The target is the pyridoxamine 5'-phosphate oxidase N-terminal domain-containing protein from Anaerolineaceae.

Target sequence: MMNEGQLDWLESGQFITLTTFRKNGQAVPTPVWFVWQDDRLYVYTQEQSGKAKRIRANGRALIAPSDVRGNPLGDFIDARGKILRDADKIKQVDRLFDKKYGIQRKLIGLMSRFRGGRSQATPCFLEFVLNPEKETAG

Starting minibinder sequence: SFPFYFRFLGLLYLAIYALLEGDERVRVEAAYKEAVAFAKEAEREHRRKQRNGEPDDFDPIEFIEQLIEIFMNQALPILREHFRRNGLGGRRRR

Computed backbone of the complex, before any changes:
């Protein structure tokens, strides 16, 4: 179960370390932006990303508060993730990211247009439940 | 791909620099240099893993989030203070 310290960083933190797992069990920790709403944690990514593939395949994750460089600032919490598919919830979460990361998100959008790259990247959001039923065995 | 990130960061820095003056410019330049150092360190680590045959899970989205945050966490307060002094709320700037 989460304690009050864990709730503080969920509401005020800028980065988490999101650890996802390859099929051979190898851990892949990454620092990412996130939003927290209604006892769910959300991460923006692309459908083709390694983290999206790993969550689609097994859903297993560990989450800790993090500084911008990826150094954990607290204990890792077990999490279970999935691709967010509800259109209304996607709009809602997208607005939360705009509110929390406003100008930074606009700059990334500008960069995408400036790059002129292929548009094969499909955006997606990951939804995580923290401290789900513990099924450890690794 | 790293040359692209350096170019984008530089353009962003110059755009913000142009809006600022005096000590504000010194402070935003320091933020820019920190972001450049972060990107150079990331580039070095990426190259090292490639040379050594190590797994490398470099993700452009997470890297860009980090890079933007390193720079903008410092630059945004400087911009806010500048506009509070010089024009927010209908006051004229130069």
């Amino acid at each position: 179960m989460m304690n009050e310290g864990q709730l503080d960083w969920l509401e005020s933190g800028q980065f988490i370390t999101l650890t996802t797992f390859r099929k051979n069990g190898q851990a892949v920790p990454t620092p990412v932006w996130f939003v927290w709403q209604d006892d769910r944690l959300y991460v923006y990514t692309q459908e083709q990303s390694g983290k999206a593939k790993r969550i689609r395949a097994n859903g297993r994750a560990l989450i800790a508060p993090s500084d911008v460089r990826g150094n954990p600032l607290g204990d890792f919490i077990d999490a279970r993730g999935k691709i967010l598919r509800d259109a209304d919830k996607i709009k809602q979460v997208d607005r939360l990211f705009d509110k929390k990361y406003g100008i930074q998100r606009k700059l990334i959008g500008l960069m995408s247009r400036f790059r002129g790259g292929r548009s094969q990247a499909t955006p997606c959001f990951l939804e995580f439940v923290l401290n789900p039923e513990k099924e450890t065995a690794g | 791909s790293f040359p692209f990130y350096f170019r984008f960061l530089g353009l962003l820095y110059l755009a913000i620099y142009a809006l600022l003056e005096g000590d504000e410019r010194v402070r935003v330049e320091a933020a820019y240099k920190e972001a450049v150092a972060f990107a150079k360190e990331a580039e070095r680590e990426h190259r090292r893993k490639q040379r050594n045959g190590e797994p490398d899970d470099f993700d452009p989205i997470e890297f860009i989030e980090q890079l933007i945050e390193i720079f903008m966490n410092q630059a945004l307060p400087i911009l806010r203070e500048h506009f509070r002094r010089n024009g927010l709320g209908g006051r004229r700037r130069r």

All structures and binding changes described here are computed predictions, not laboratory measurements.

Should I expect Glu62→Ser, in the binder's third helix, to leave predicted binding intact, or change it? Change it, and greatly for the better. Glu62 rests against the target's Thr30 and forms a salt bridge with its Lys51. Serine instead hydrogen-bonds to the backbone of target Pro31, while binder Asp59 takes up the contact with Thr30. A small polar side chain seems to fit better this close to the target's strand. This variant becomes the template, the best design so far, on which further swaps are made.

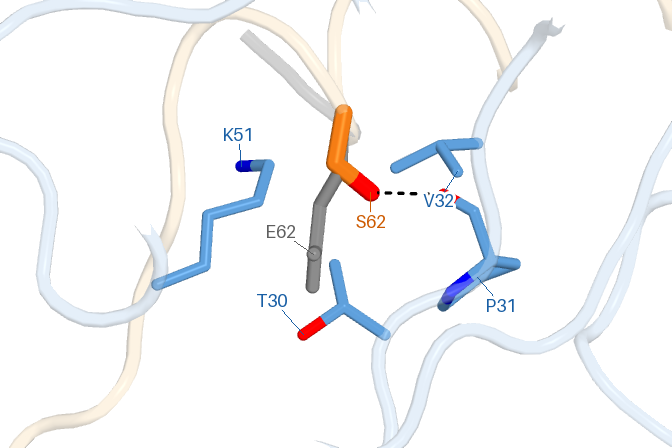
Glu62→Ser beside target Thr30, Pro31 and Lys51, with the old side chain gray, the new one orange and the target's residues blue. Throughout, dashed lines are the polar contacts of just the one model drawn; the text goes by what most predictions agree on, which may be fewer bonds.

Could you tell me whether Phe38→Leu, in the second helix, improves the binder's predicted affinity? No, it drops sharply, and the template stays as it is. Phe38 lies against the target's Arg69, and with leucine there the binder cannot be placed reliably on the target. An aromatic ring offers arginine a broad, flat face that leucine lacks, which may account for the loss.

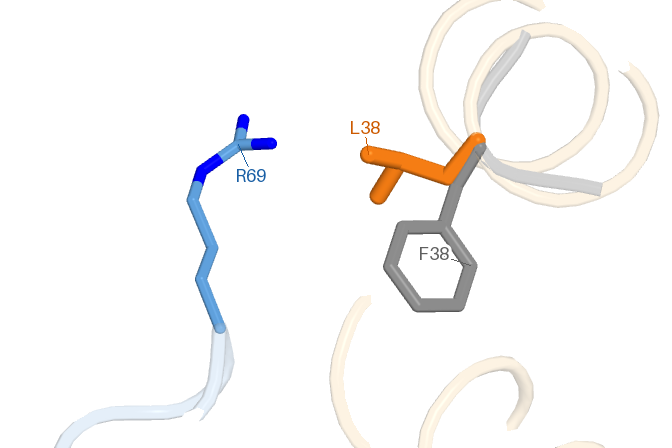
Phe38→Leu beside target Arg69.

Would Phe4→Trp, in the first helix, disrupt modelled binding? No, it looks undisturbed, and the template keeps Phe4. Phenylalanine touches the target's Met111 and Arg115, whereas tryptophan touches its Phe114 and Arg115. Binder Phe8 also gains contact with target Leu110 and Phe114. The larger ring appears to rearrange the packing along this target helix with no net benefit.

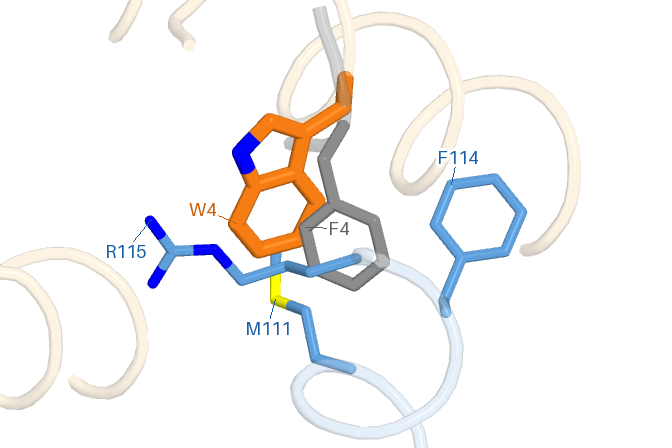
Phe4→Trp with target Met111, Phe114 and Arg115.

Could Ser62→Thr boost the binder's predicted hold on the target? No, it likely weakens it, so serine stays. Threonine preserves the hydrogen bond to the backbone of target Pro31, presses against that residue and adds a hydrogen bond to target Lys51, but binder Asp59 loses touch with target Thr30. The extra methyl group may crowd a spot that suits serine, at a cost the added contacts do not repay.

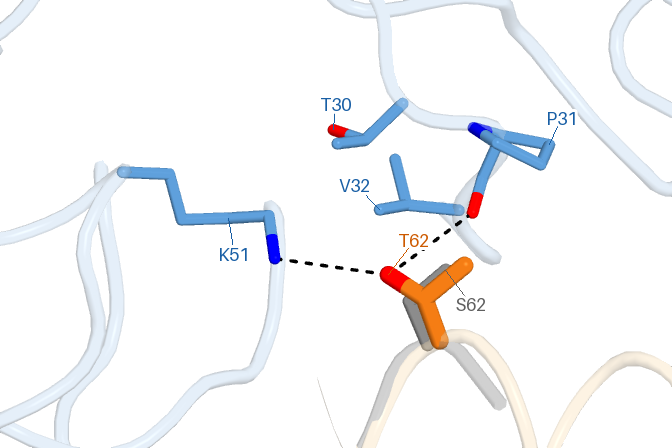
Ser62→Thr with target Thr30, Pro31, Val32 and Lys51.

Should I expect Phe8→Glu, in the first helix, to preserve computed binding, or alter it? Alter it, for the worse, and the swap is set aside. Phe8 sits against the target's Met111. Glutamate still reaches that residue and adds target Phe114, and binder Glu69 gains a hydrogen bond to target Gln104, but binder Phe4 comes away from Met111. A charged group is probably a poor substitute for a ring on this hydrophobic patch.

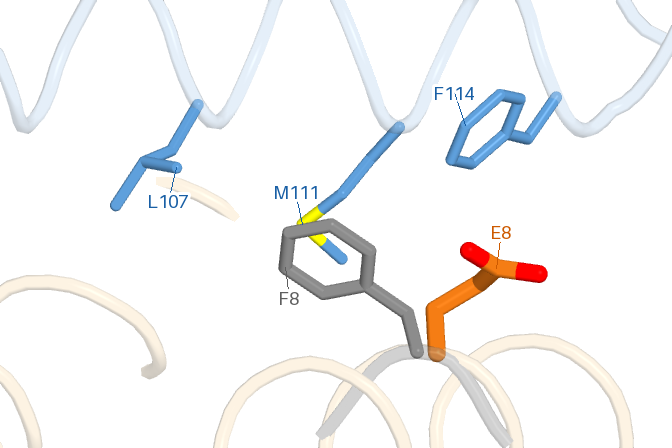
Phe8→Glu near target Leu107, Met111 and Phe114.

Can you tell me whether Glu34→Trp, in the second helix, improves the expected affinity? No, it falls steeply, and the template keeps Glu34. Glutamate forms a salt bridge with the target's Arg69, while the tryptophan variant yields no trustworthy model of the complex. Losing the charge pair is a plausible cause, though the bulk of the new ring could also contribute.

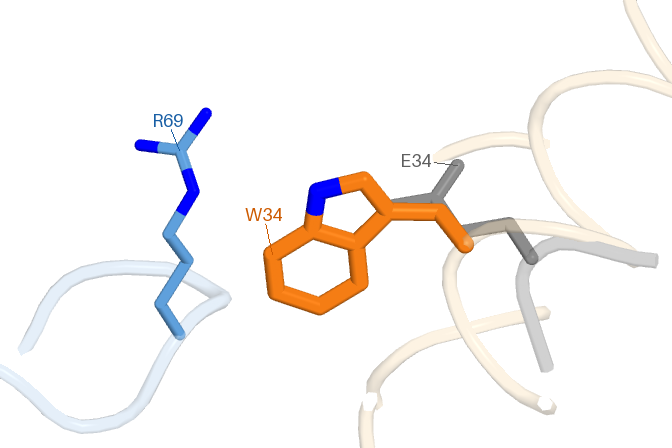
Glu34→Trp beside target Arg69.

Would Gln66→Leu, in the third helix, disrupt predicted binding? Yes, severely, so glutamine is retained. Gln66 nestles among the target's Phe15, Pro31 and Val68 and hydrogen-bonds to the backbone of Val68. With leucine, the binder's position becomes uncertain. Although the neighboring side chains are hydrophobic, the backbone among them seems to need a polar partner, which leucine cannot supply.

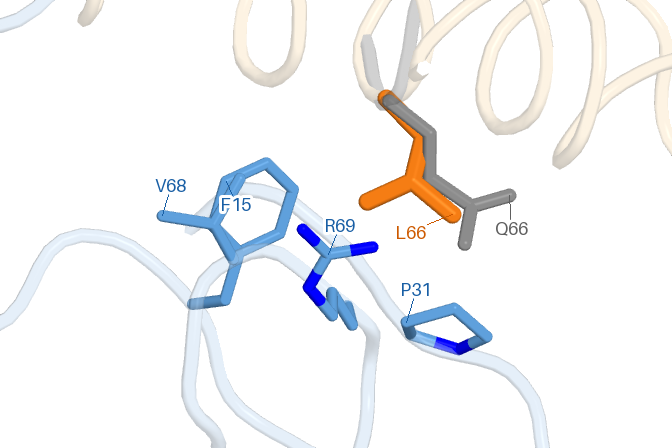
Gln66→Leu among target Phe15, Pro31, Val68 and Arg69.

Could Glu65→Arg, also in the third helix, strengthen modelled binding? No, it likely reduces it a great deal, and the template is unchanged. Glu65 lies against the target's Phe15 and Trp33 and accepts a hydrogen bond from the backbone of Trp33. No dependable complex emerges for the variant. Arginine is longer, oppositely charged and a hydrogen-bond donor, so it presumably cannot fill the same role.

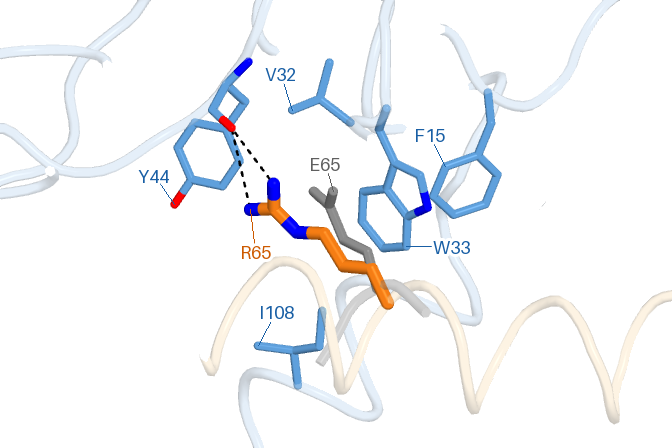
Glu65→Arg with target Phe15, Trp33, Tyr44 and Ile108.

Should I expect Glu65→Gln to leave predicted binding as it is, or change it? Change it, for the worse, so glutamate stays. Glutamine keeps the contacts with target Phe15 and Trp33, including the backbone hydrogen bond. Elsewhere, binder Phe8 gains target Phe114, while binder Asp59 and Ile68 lose target Thr30 and Trp33, respectively. The contacts at position 65 do not explain the drop, but a neutral amide may accept that hydrogen bond less strongly than a carboxylate.

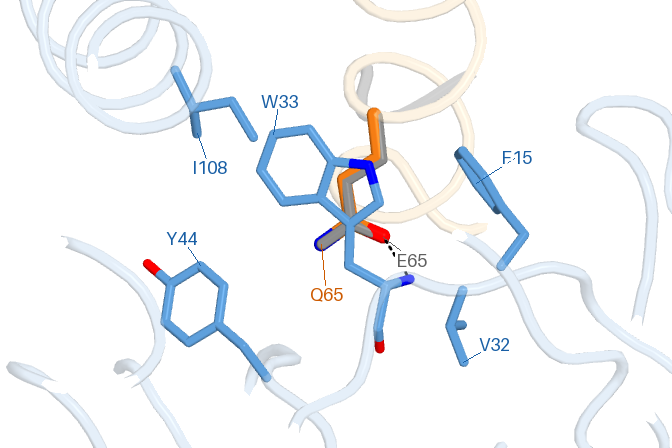
Glu65→Gln with target Phe15, Trp33, Tyr44 and Ile108.

Could you tell me whether Ile64→Met, in the third helix, improves the computed affinity? Yes, it improves, and this variant becomes the template. Both side chains touch the target's Ile108 and Met111, so the visible differences lie elsewhere. Binder Tyr5 now leans on target Arg115 and hydrogen-bonds to it, and binder Phe8 reaches target Leu110, although binder Ile68 parts from target Trp33. Flexible, unbranched methionine may let the binder's first helix settle more comfortably against the target.

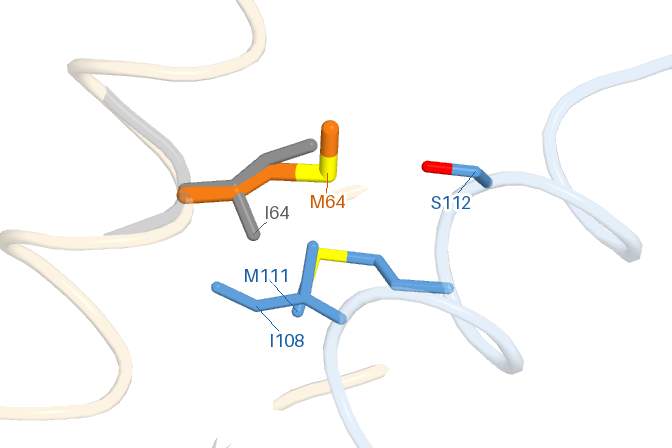
Ile64→Met beside target Ile108, Met111 and Ser112.

Would Phe4→Asp disrupt predicted binding? No, it appears about the same, and the swap is not carried forward. In this template Phe4 touches the target's Met111, Phe114 and Arg115, of which aspartate keeps only Arg115. Meanwhile the binder's Arg7, Phe8 and Leu11 all come into contact with target Phe114, perhaps making up for the missing ring.

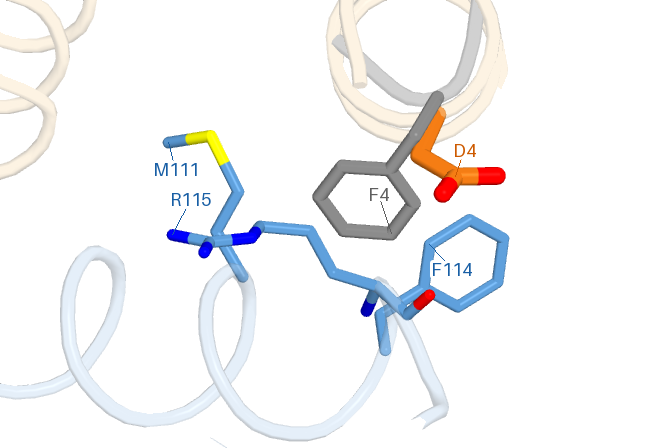
Phe4→Asp with target Met111, Phe114 and Arg115.

Could Asp59→Tyr, in the loop before the third helix, boost the expected binding strength? No, it likely lowers it drastically, so Asp59 remains. Aspartate touches the target's Thr30 and forms a salt bridge with its Lys51, whereas the variant has no convincing placement on the target. Tyrosine removes the charge and adds a large ring, and either change could be responsible.

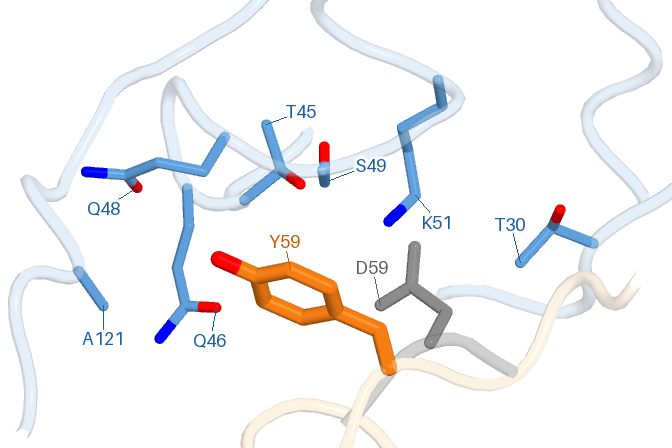
Asp59→Tyr laid onto the template's pose, near target Thr30, Gln46, Ser49 and Lys51.

Should I expect Glu69→Ser, in the third helix, to leave modelled binding intact, or change it? Change it, for the better, making this variant the template. Glu69 rests against the target's Phe15 and Val68. Serine keeps the Phe15 contact and hydrogen-bonds to the target's Gln14, Trp33 and Gln104, while binder Asn73 gains hydrogen bonds to the same Gln14 and Gln104. The short hydroxyl side chain seems to allow a polar network that the longer, charged glutamate does not.

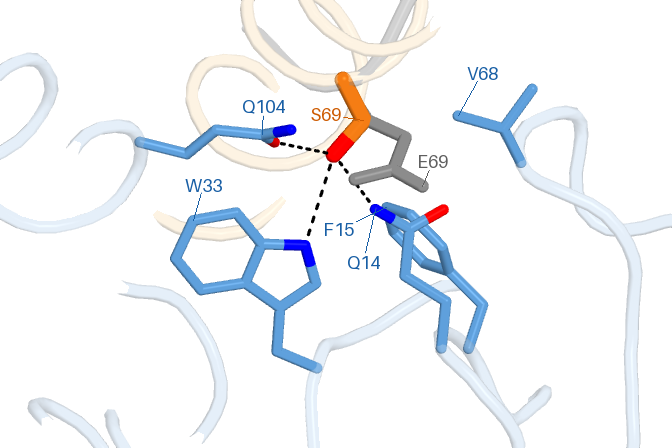
Glu69→Ser among target Gln14, Phe15, Trp33, Val68 and Gln104.

Can you tell me whether Phe4→Tyr improves the predicted affinity? No, it holds steady, and the template keeps phenylalanine. Tyrosine stays on the target's Arg115 but gives up its Met111 and Phe114, and binder Ile68 loses contact with target Leu107. That these losses cost so little suggests that the exact packing at position 4 is of minor importance.

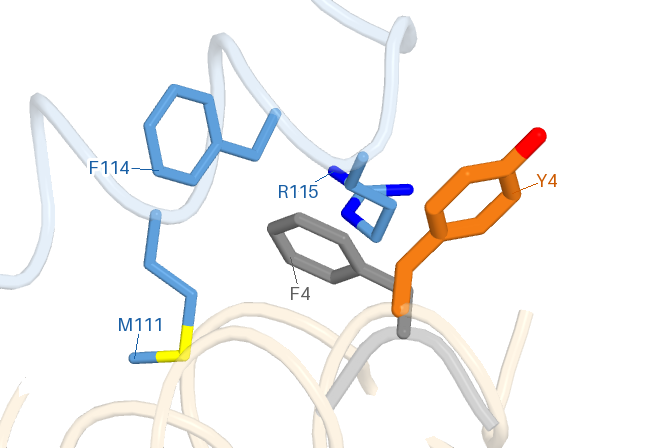
Phe4→Tyr with target Met111, Phe114 and Arg115.

Would Phe4→Asp disrupt computed binding now that the template carries Ser69? No, it again looks undisturbed, and the template stands. Aspartate retains target Arg115 and loses target Met111 and Phe114, while the binder's Arg7, Phe8 and Leu11 pick up Phe114. Seeing the same rearrangement in both backgrounds supports the idea that neighbors can cover for this residue.

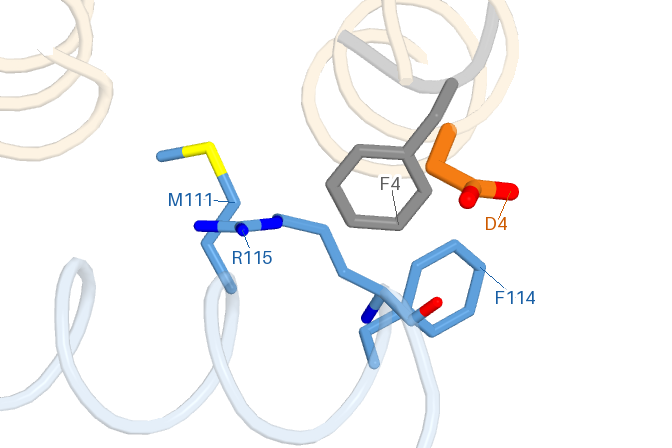
Phe4→Asp beside target Met111, Phe114 and Arg115.

Could Tyr5→Phe, in the first helix, tighten predicted binding? No, it likely stays level, so Tyr5 is kept. Both rings lie against the target's Met111 and Arg115, but phenylalanine lacks the hydroxyl and loses the hydrogen bond to Arg115. That bond apparently adds little, possibly because water can satisfy the same groups.

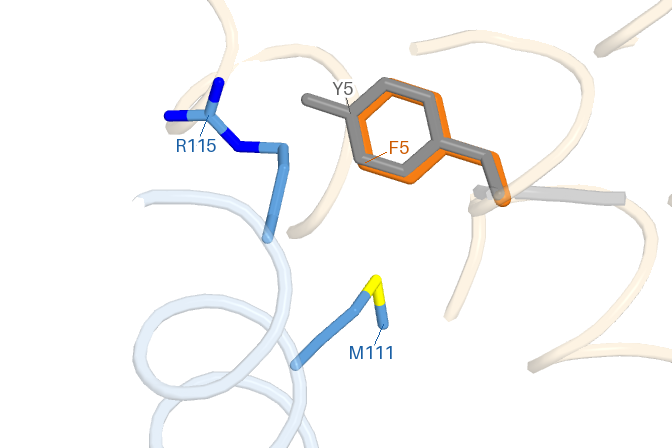
Tyr5→Phe with target Met111 and Arg115.

Should I expect Glu65→Tyr to preserve modelled binding, or alter it? Alter it, and much for the worse, so the swap is dropped. Like glutamate, tyrosine touches the target's Phe15, Trp33 and Ile108, and it adds Val32. However, its hydrogen bond goes to the backbone of target Tyr44 instead of Trp33, and binder Met64 loses target Ile108. Together with the arginine and glutamine variants, this suggests that the site prefers a carboxylate at the Trp33 backbone to extra bulk.

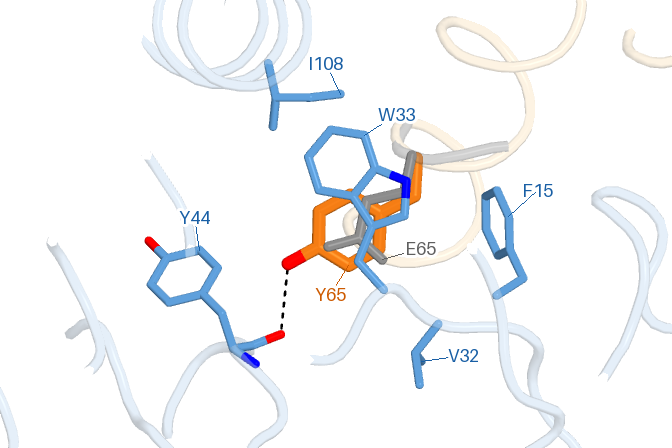
Glu65→Tyr among target Phe15, Val32, Trp33, Tyr44 and Ile108.

Could you tell me whether Pro60→Leu, at the start of the third helix, improves the expected affinity? No, it is essentially unchanged, and proline stays. Either residue touches the target's Arg115, and in the variant binder Ile61 gains a contact with target Thr45. Neither proline's rigidity nor the added contact seems to matter much.

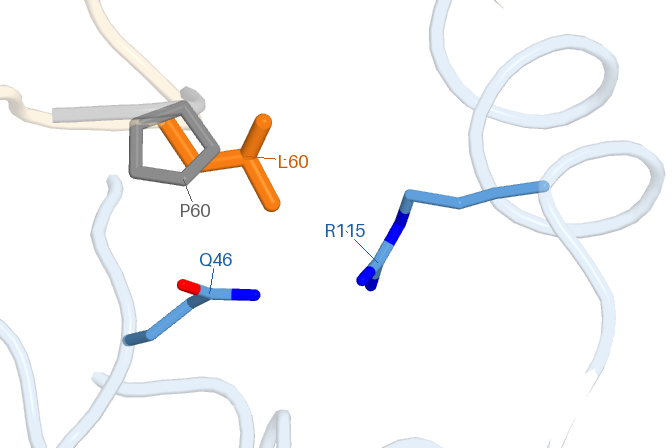
Pro60→Leu near target Gln46 and Arg115.

The best design overall carries Glu62→Ser + Ile64→Met + Glu69→Ser. It is predicted to bind far better than the starting design, and its interface is modelled with confidence.

Final sequence: SFPFYFRFLGLLYLAIYALLEGDERVRVEAAYKEAVAFAKEAEREHRRKQRNGEPDDFDPISFMEQLISIFMNQALPILREHFRRNGLGGRRRR

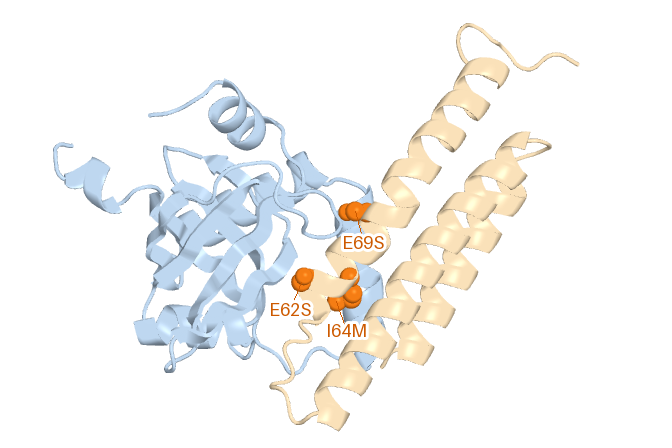
The whole final complex, with the target pale blue, the binder pale orange and the side chains that differ from the start shown as orange spheres.

Against this target, the predictions favor a binder whose third helix brings well-fitted polar side chains to the target's backbone: serine at 62 for Pro31, glutamate at 65 for Trp33 and glutamine at 66 for Val68. They also favor a small hydroxyl at 69, among the target's Gln14, Trp33 and Gln104, and a flexible hydrophobic methionine at 64, against its Ile108 and Met111. Around that core, they prefer aspartate at 59 for target Lys51, glutamate at 34 and an aromatic ring at 38 for target Arg69, and a hydrophobic ring at 8 for target Met111.

The predictions argue against threonine or glutamate at 62, glutamate at 8 or 69, leucine at 38 or 66, bulky aromatics in place of the acids at 34 and 59, and arginine, glutamine or tyrosine at 65. Binder positions 4, 5 and 60 tolerate the swaps tried but gain nothing from them. Added contacts alone are a poor guide to predicted affinity here, which seems to depend more on matching each side chain's size, charge and hydrogen bonding to its site.